# Substitutions in an antibody Fv against a phage portal protein

The target was a phage portal protein from Burkholderiaceae, possibly a single domain of it.

Target sequence: MTAFAYIDIADVPTHLRETSAQRIDSLTGATLIAFEGCPLIGQSEPEKPQQIEFPFPRLQAIRWQLVEWLSYYGINFTVVF

Starting Fv: VH: QVQLQQSDAELVKPGASVKISCKASGYTFTSYFMHWAKQKPEQGLEWIGYIVPRLDVVKYNEKFKGKATLTADKSSSTAYMQLNSLTSEDSAVYFCKRGSVGHWGQGTTLTVSS VL: DIQMTQSPASLSVSVGETVTITCRASENINGYLAWYQQKQGKSPQLLVYAADNLEDGVPSRFSGSGSGTQYSLKINSLQSEDFGSYYCQHYNTPPLTFGGGTRLEIK

This is the structural model for those sequences.
Amino acid sequence: MTAFAYIDIADVPTHLRETSAQRIDSLTGATLIAFEGCPLIGQSEPEKPQQIEFPFPRLQAIRWQLVEWLSYYGINFTVVF
Amino acid sequence: QVQLQQSDAELVKPGASVKISCKASGYTFTSYFMHWAKQKPEQGLEWIGYIVPRLDVVKYNEKFKGKATLTADKSSSTAYMQLNSLTSEDSAVYFCKRGSVGHWGQGTTLTVSS
Amino acid sequence: DIQMTQSPASLSVSVGETVTITCRASENINGYLAWYQQKQGKSPQLLVYAADNLEDGVPSRFSGSGSGTQYSLKINSLQSEDFGSYYCQHYNTPPLTFGGGTRLEIK
């Protein structure tokens, strides 16, 4: 039921990485990451700091907005269903 | 259509504080950072910082730490900048802008005068 | 902090001439540079982003170029509505600093 999209942070353009905002989720220890213009918050685990996970929700409008953002910046992504 | 509507011009005395508002419409407020800039007459522009509404995180230009405080109200799609301990050096036009590059508000003129 | 050095500070030219404004960054900004036009009493308007991408609705007589630390805005066949002030800004890393501006005046 729950799907996720995964990216390598190295595929994110430099200015988006350098202007990103981050906060540690106190409950999980994961790093929450906001990129400018991105409709969803990504997160990374301490064990895999290069991999950013996004929700890939069933609501097609939100899913489409994420895909548009990734495609606009040429960011490779993998969806796991 | 993206619109950023700023609050009206302010005339205040030295030592006072002021809070400038920037109401956003025509896009998803929480998907973009709100940036602020200062422009003095006959001078260039200075970047003040941004607020990330979704995370409640702020990034300041070090020059403006302690002078400016950035906040946002997600329910009203409005960003705010408070300027404290005003002096004549704070007299300027202040702009909000959506993102690192893009749309600007119309500007808010602040005049600090004794 | 990355300093942006913009030149010239002012320029007096005639309609129909070609103008070039330059910005030099103190460090590599990877092409993340915007050009803005500001008319008196108005907010800045985006002309060029990512060094050489023309914003929709901007006349084709405007063009941006450059890489690394050296960037230029060119205005071919200058029109009467092009007079005003021009600013560059990098958006590579905070702080997102502006150039000092160029005032373009009618000769």

The site ran from a helix bearing Thr14, His15, Glu18 and Thr19, across the strands Ala21 to Arg23 and Leu32 to Ala34, into the loop from Phe35 to Ile41. VL met the helix, while VH mainly covered the strands and loop.

Antibody residues are labelled VH or VL and numbered sequentially along each chain; unlabelled residues are the target's. All structures and outcomes here were computed, and remain plausible predictions untested by experiment. Each design was built on the template, meaning the best design so far.

## VL Pro94Leu

VL Pro94Leu scored above the starting Fv and became the template. Both side chains lay against Thr19, though leucine may fit it better or free the CDR-L3 backbone. Elsewhere, VL Tyr32 gained a hydrogen bond to His15 and VH Ser31 lost one to Gly37.

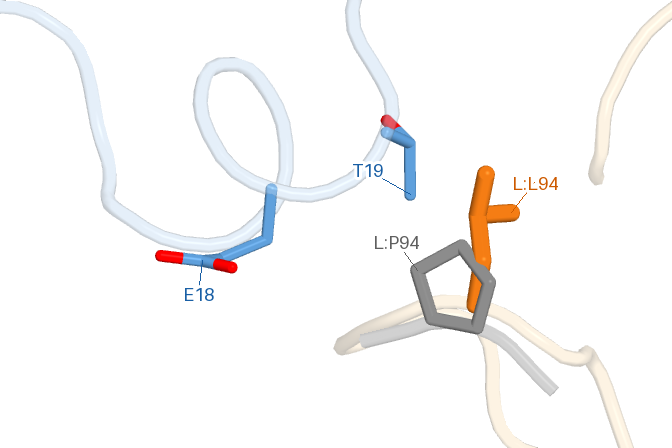
VL Pro94Leu beside Glu18 and Thr19, with the old side chain gray, the new one orange and target residues blue. Only one of the repeated predictions is pictured each time, with dashes for its possible hydrogen bonds; the description keeps to bonds found in a majority of the models.

## VH Val57Glu, VH Gly99Tyr and VL Leu94His

Together these brought a large predicted loss, and the Fv could not be placed reliably. VH Val57 had rested on Ala21 and Arg23, VL Leu94 on Thr19, and VH Gly99 had grazed Glu36. Polar groups at packing positions or bulk near Glu36 could have been responsible.

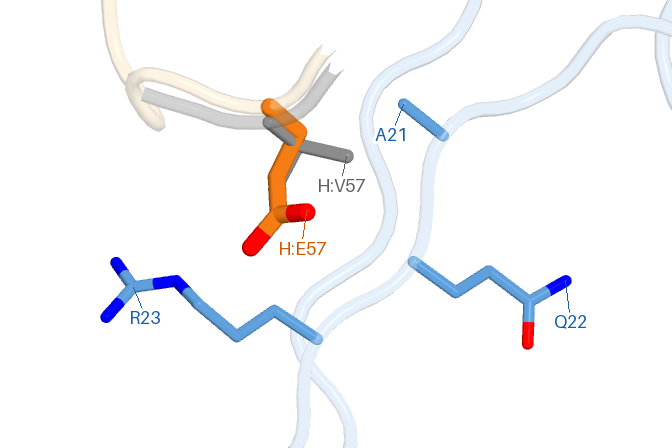
VH Val57Glu near Ala21, Gln22 and Arg23.

## VH Phe33His, VH Arg54Leu and VL Asn92Asp

This design scored far below the template, with no dependable binding mode. VH Phe33 had covered Ala34, Phe35 and Glu36, VH Arg54 had bonded to the Pro39 backbone, and VL Asn92 had skirted the helix. A smaller, more polar ring at VH 33 was a plausible cause, but was not isolated.

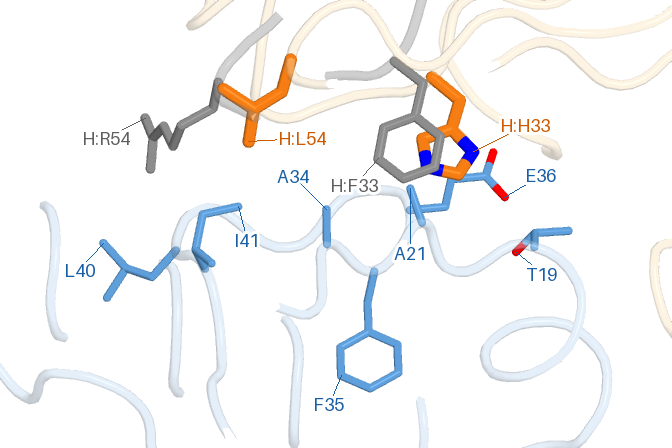
VH Phe33His and VH Arg54Leu with Ala34, Phe35, Glu36, Leu40 and Ile41.

## VL Asn92Leu

On its own, VL Asn92Leu gave a large predicted loss and left the docking uncertain. The asparagine had only brushed His15, Glu18 and Thr19, so its contacts did not explain the result.

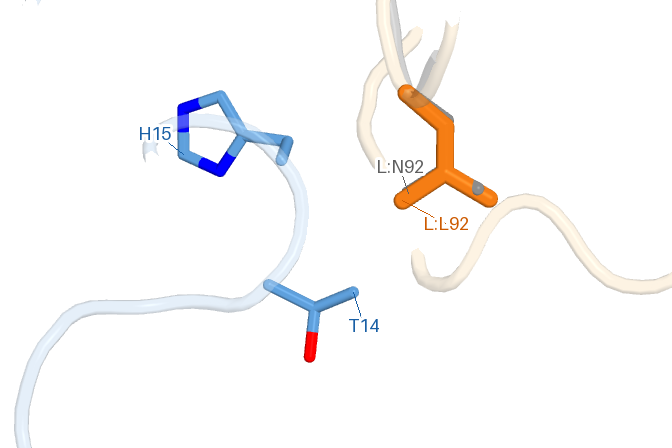
VL Asn92Leu, overlaid on the template's pose, near Thr14 and His15.

## VH Ser31Thr, VH Val52Ala and VH Val57Ile

These substitutions produced a predicted gain, and all were carried forward. VH Thr31 settled against Gly37 and restored the backbone hydrogen bond there. VH Ile57 added Gln22 to valine's contacts with Ala21 and Arg23, while VH 52 stayed marginal. VH Phe33 also reached Ala21 and made a backbone hydrogen bond to Glu36. A closer fit along both strand and loop probably helped, though no single substitution could be credited.

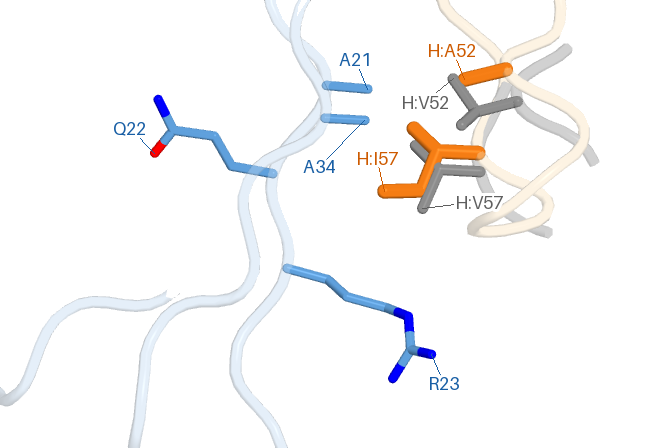
VH Val57Ile and VH Val52Ala with Ala21, Gln22, Arg23 and Ala34.

## VH Leu55Ser

VH Leu55Ser scored far below the template and yielded no convincing complex. Leucine had sat on Leu32, Ala34 and Ile41, a hydrophobic patch that small, polar serine presumably could not cover.

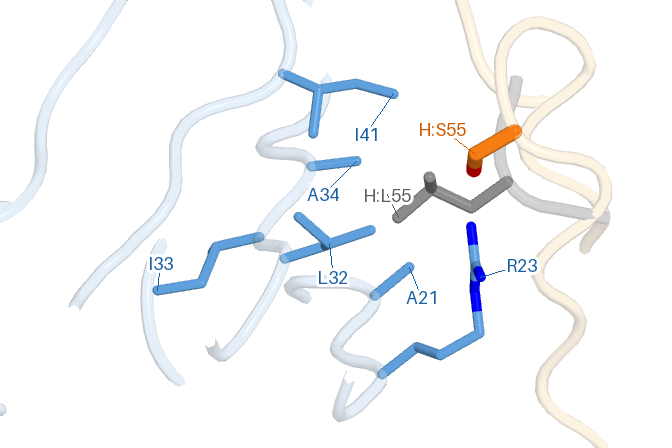
VH Leu55Ser facing Leu32, Ile33, Ala34 and Ile41.

## VH Ile57Trp

A predicted loss followed VH Ile57Trp. The indole kept isoleucine's contacts and extended to Leu32 and Ala34, but VH Leu55 lost those same residues. Tryptophan seemed to gain its surface by displacing a well-suited neighbour.

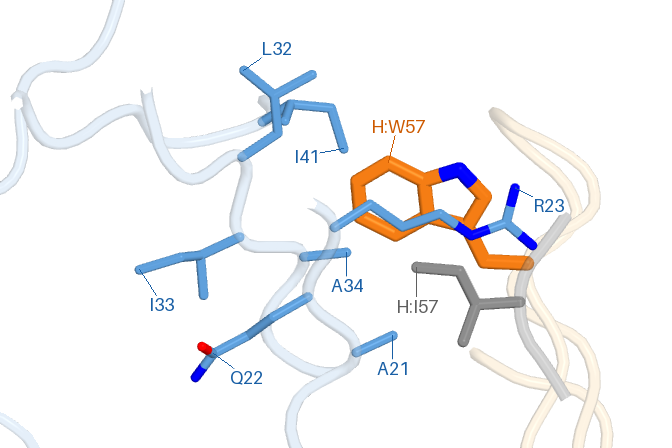
VH Ile57Trp with Ala21 to Arg23, Leu32 to Ala34, and Ile41.

## VL Tyr49Lys

VL Tyr49Lys scored about level with the template and was not kept. Either residue at this framework position only skimmed Tyr72, probably too lightly for its chemistry to matter.

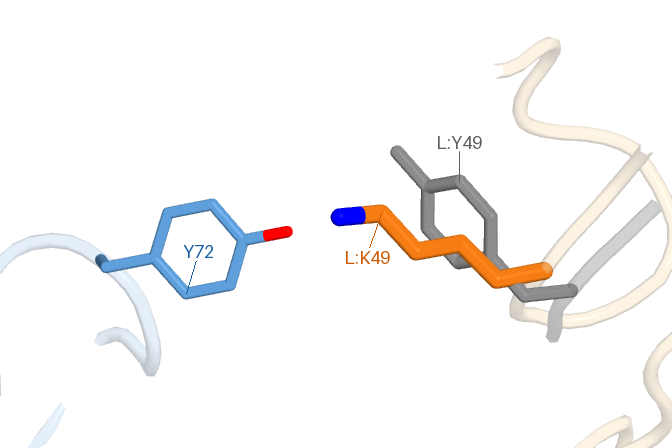
VL Tyr49Lys near Tyr72.

## VH Arg54Leu, VH Ser100Gly and VL Asn30Asp

This combination made no appreciable difference, so the template stood. VH Leu54 exchanged arginine's hydrogen bond to the Pro39 backbone for contact with Leu40, retaining Ile41. VH Gly100 gave up serine's hydrogen bonds to Glu36, and VL Asp30 lost a faint contact with Thr14. New nonpolar packing may have offset the lost bonds, or those bonds may have been worth little.

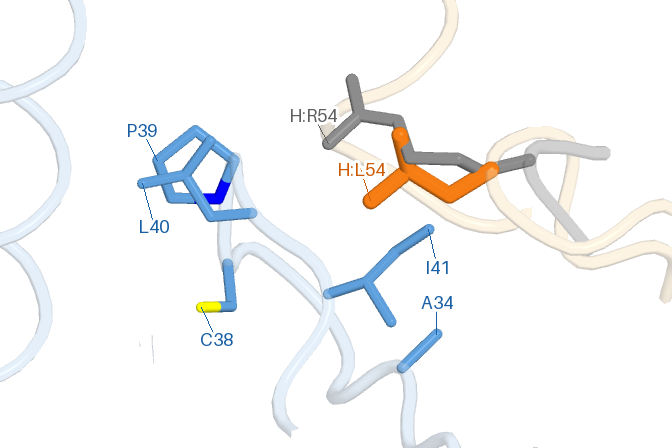
VH Arg54Leu beside Ala34 and Cys38 to Ile41.

## VH Tyr50Trp

With VH Tyr50Trp, the design scored below the template. Tyrosine had hydrogen-bonded to the backbone of Thr19 and Ser20 while leaning on Thr19 and Ala21. Tryptophan lay against Ser20 and Ala21 without either bond, suggesting that the hydroxyl mattered more than ring size.

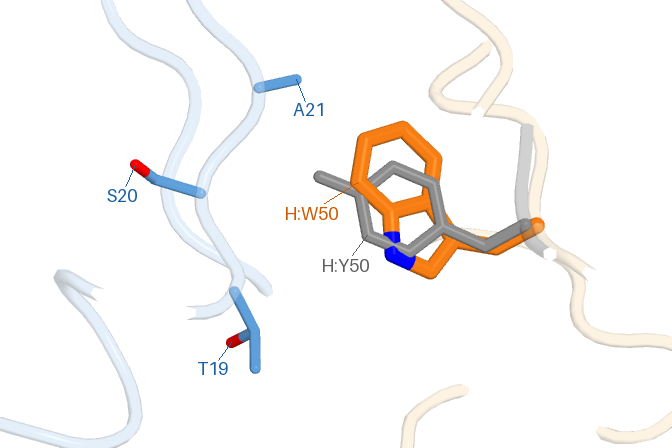
VH Tyr50Trp with Thr19, Ser20 and Ala21.

## VH Ile57Val, VL Asn30Asp and VL Asn92Leu

The result was a near tie, and none of these was adopted. VH Val57 let go of Gln22, which VH Leu55 picked up; VL Asp30 made no lasting contact, and VL Leu92 met Thr14. That leucine had been very costly alone in an earlier template, so its effect apparently depended on the surrounding sequence.

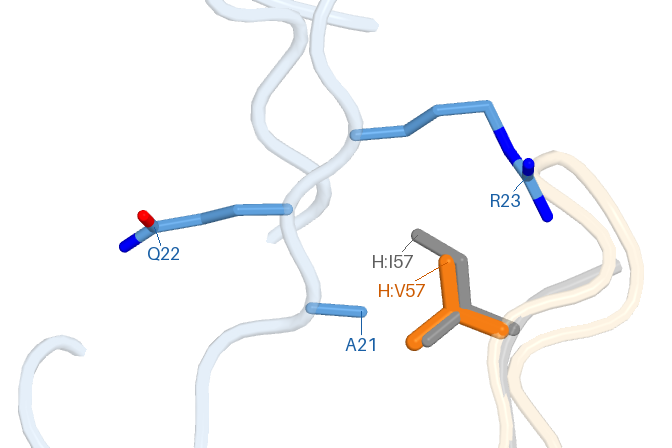
VH Ile57Val beside Ala21, Gln22 and Arg23.

## VL Tyr49Phe

Neither gain nor loss was predicted for VL Tyr49Phe, and tyrosine stayed. The ring remained at the fringe of Tyr72, where the hydroxyl appeared dispensable.

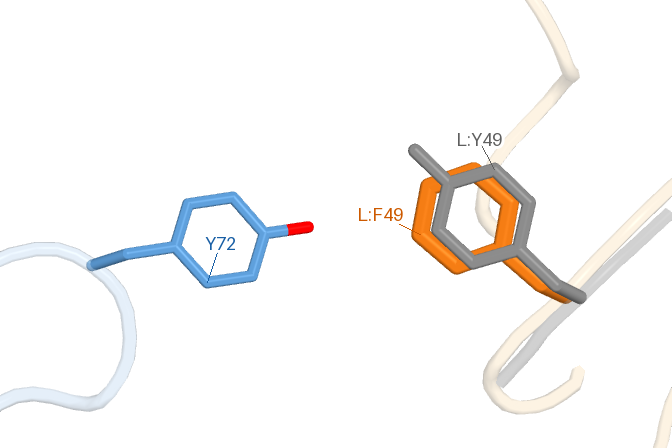
VL Tyr49Phe near Tyr72.

## VH Thr31Gln, VH Phe33Ile and VL Leu94Thr

The predicted loss here was large, and the Fv found no reliable orientation. VH Thr31 had held Gly37, VL Leu94 had touched Thr19, and VH Phe33 had spanned Ser20, Ala21 and Ala34 to Glu36. Isoleucine probably could not replace that broad ring, although the other substitutions may have contributed.

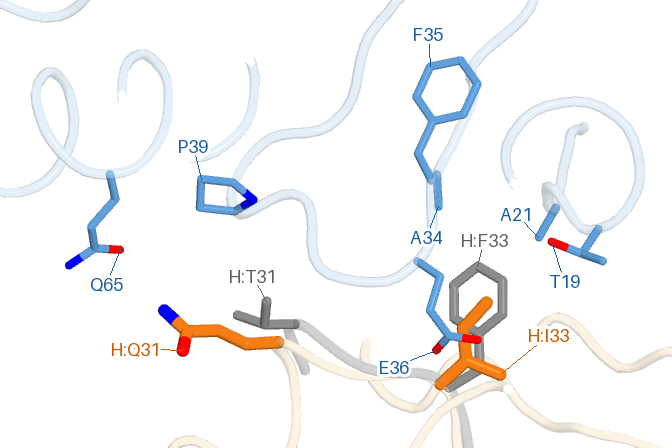
VH Phe33Ile and VH Thr31Gln, overlaid on the template's pose, with Ala21, Ala34 to Glu36, and Pro39.

## VH Thr31Lys, VH Gly99Tyr and VL Tyr91Leu

These scored far below the template. VH Lys31 preserved the Gly37 contacts, as expected for a bond between backbones. VH Tyr99 pressed against Glu36, VH Ser100 lost its backbone bond to that residue, and VL Leu91 scarcely reached His15, where tyrosine had packed. Crowding at Glu36 and the missing ring at His15 were both credible causes.

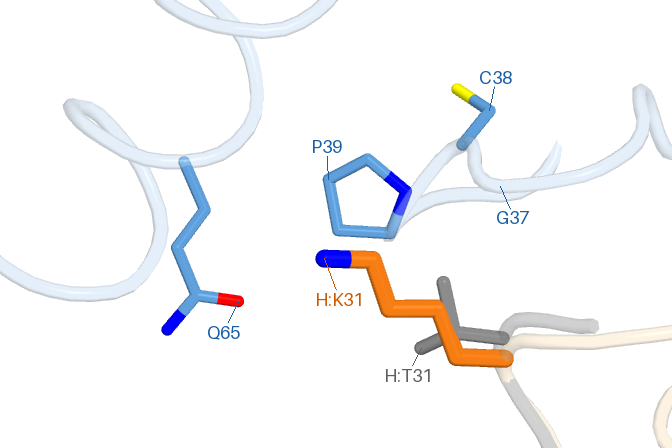
VH Thr31Lys with Gly37, Cys38, Pro39 and Gln65.

## VH Arg54Leu, VH Val101Pro and VL Leu96His

This design scored above the template and replaced it. VH Leu54 again traded the Pro39 bond for packing against Leu40 alongside Ile41. VL His96 formed a hydrogen bond to Thr19, where leucine had made no stable contact. VH 101 stayed off the target, but neighbouring VH Ser100 lost its bonds to Glu36. Since VH Arg54Leu had earlier been part of a neutral combination, the histidine's bond or a proline-stiffened CDR-H3 may have contributed; neither was tested alone.

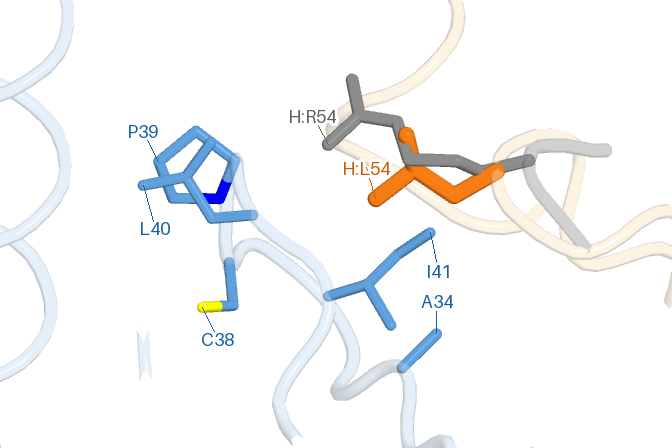
VH Arg54Leu with Ala34, Cys38, Pro39, Leu40 and Ile41.

## VH Ile57Val

VH Ile57Val scored about the same as the template, which kept isoleucine. Valine held Ala21 but lost Gln22 and Arg23, while VH Phe33 and VH Leu55 closed onto Ala21, perhaps compensating.

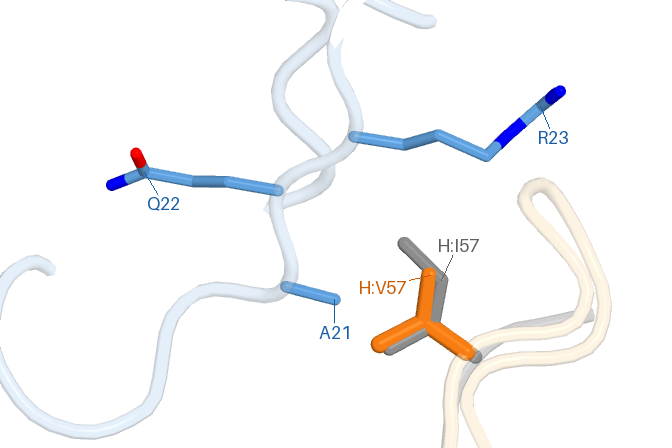
VH Ile57Val along Ala21, Gln22 and Arg23.

## VH Tyr50Asn, VH Gly99Gln and VL Tyr91Gly

A large predicted loss accompanied these substitutions. VH Asn50 kept none of tyrosine's contacts with Thr19 to Ala21, and VL Gly91 had no ring to offer His15. VH Gln99, like glycine, only grazed Glu36. Removing both tyrosines was the likeliest explanation.

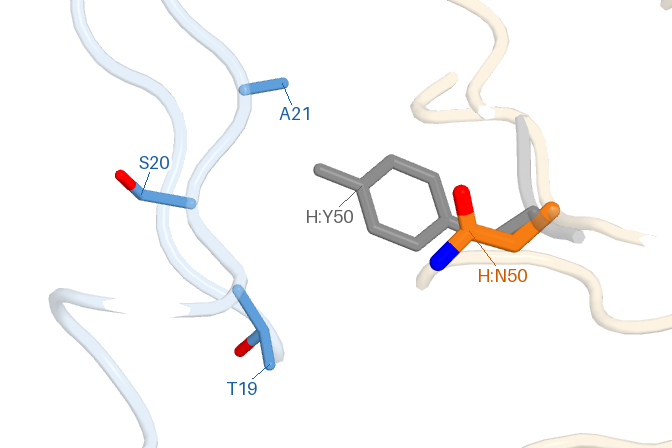
VH Tyr50Asn near Thr19, Ser20 and Ala21.

## What the predictions favor

The best design combined VH Ser31Thr, VH Val52Ala, VH Arg54Leu, VH Val57Ile, VH Val101Pro, VL Pro94Leu and VL Leu96His. It scored far above the starting Fv, with a confidently modelled interface.

Final Fv: VH: QVQLQQSDAELVKPGASVKISCKASGYTFTTYFMHWAKQKPEQGLEWIGYIAPLLDIVKYNEKFKGKATLTADKSSSTAYMQLNSLTSEDSAVYFCKRGSPGHWGQGTTLTVSS VL: DIQMTQSPASLSVSVGETVTITCRASENINGYLAWYQQKQGKSPQLLVYAADNLEDGVPSRFSGSGSGTQYSLKINSLQSEDFGSYYCQHYNTLPHTFGGGTRLEIK

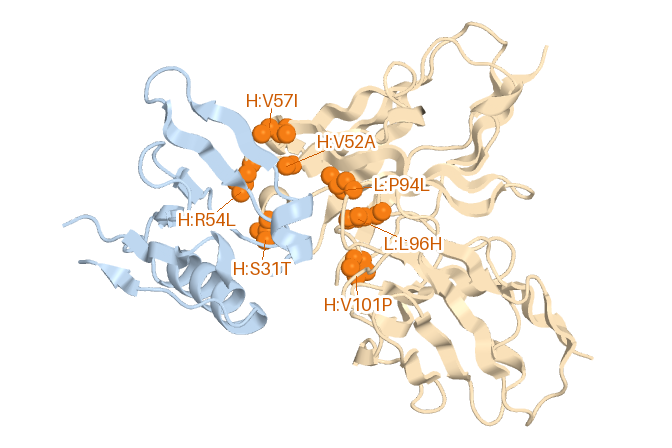
The final complex, with the target pale blue, the Fv pale orange and substituted side chains as orange spheres.

The predictions favor moderately sized aliphatic residues over the strands and adjoining loop: leucine at VH 55 on Leu32, Ala34 and Ile41, and isoleucine or valine at VH 57 on Ala21. Around Thr19, they favor a hydrogen-bonding tyrosine at VH 50 and leucine at VL 94.

Evidence from combined substitutions is less direct, but supports phenylalanine at VH 33 across Ala34 to Glu36, tyrosine at VL 91 on His15, histidine at VL 96 by Thr19, and glycine at VH 99. Leucine suits VH 54, and VH 31 holds Gly37 through its backbone. VL 49 appears tolerant, and the bonds from VH Ser100 to Glu36 expendable.

The predictions argue against a small polar residue at VH 55, tryptophan at VH 50 or VH 57, and probably bulk at VH 99 or removal of the interface's aromatic rings. Leucine at VL 92 is a risk that depends on context.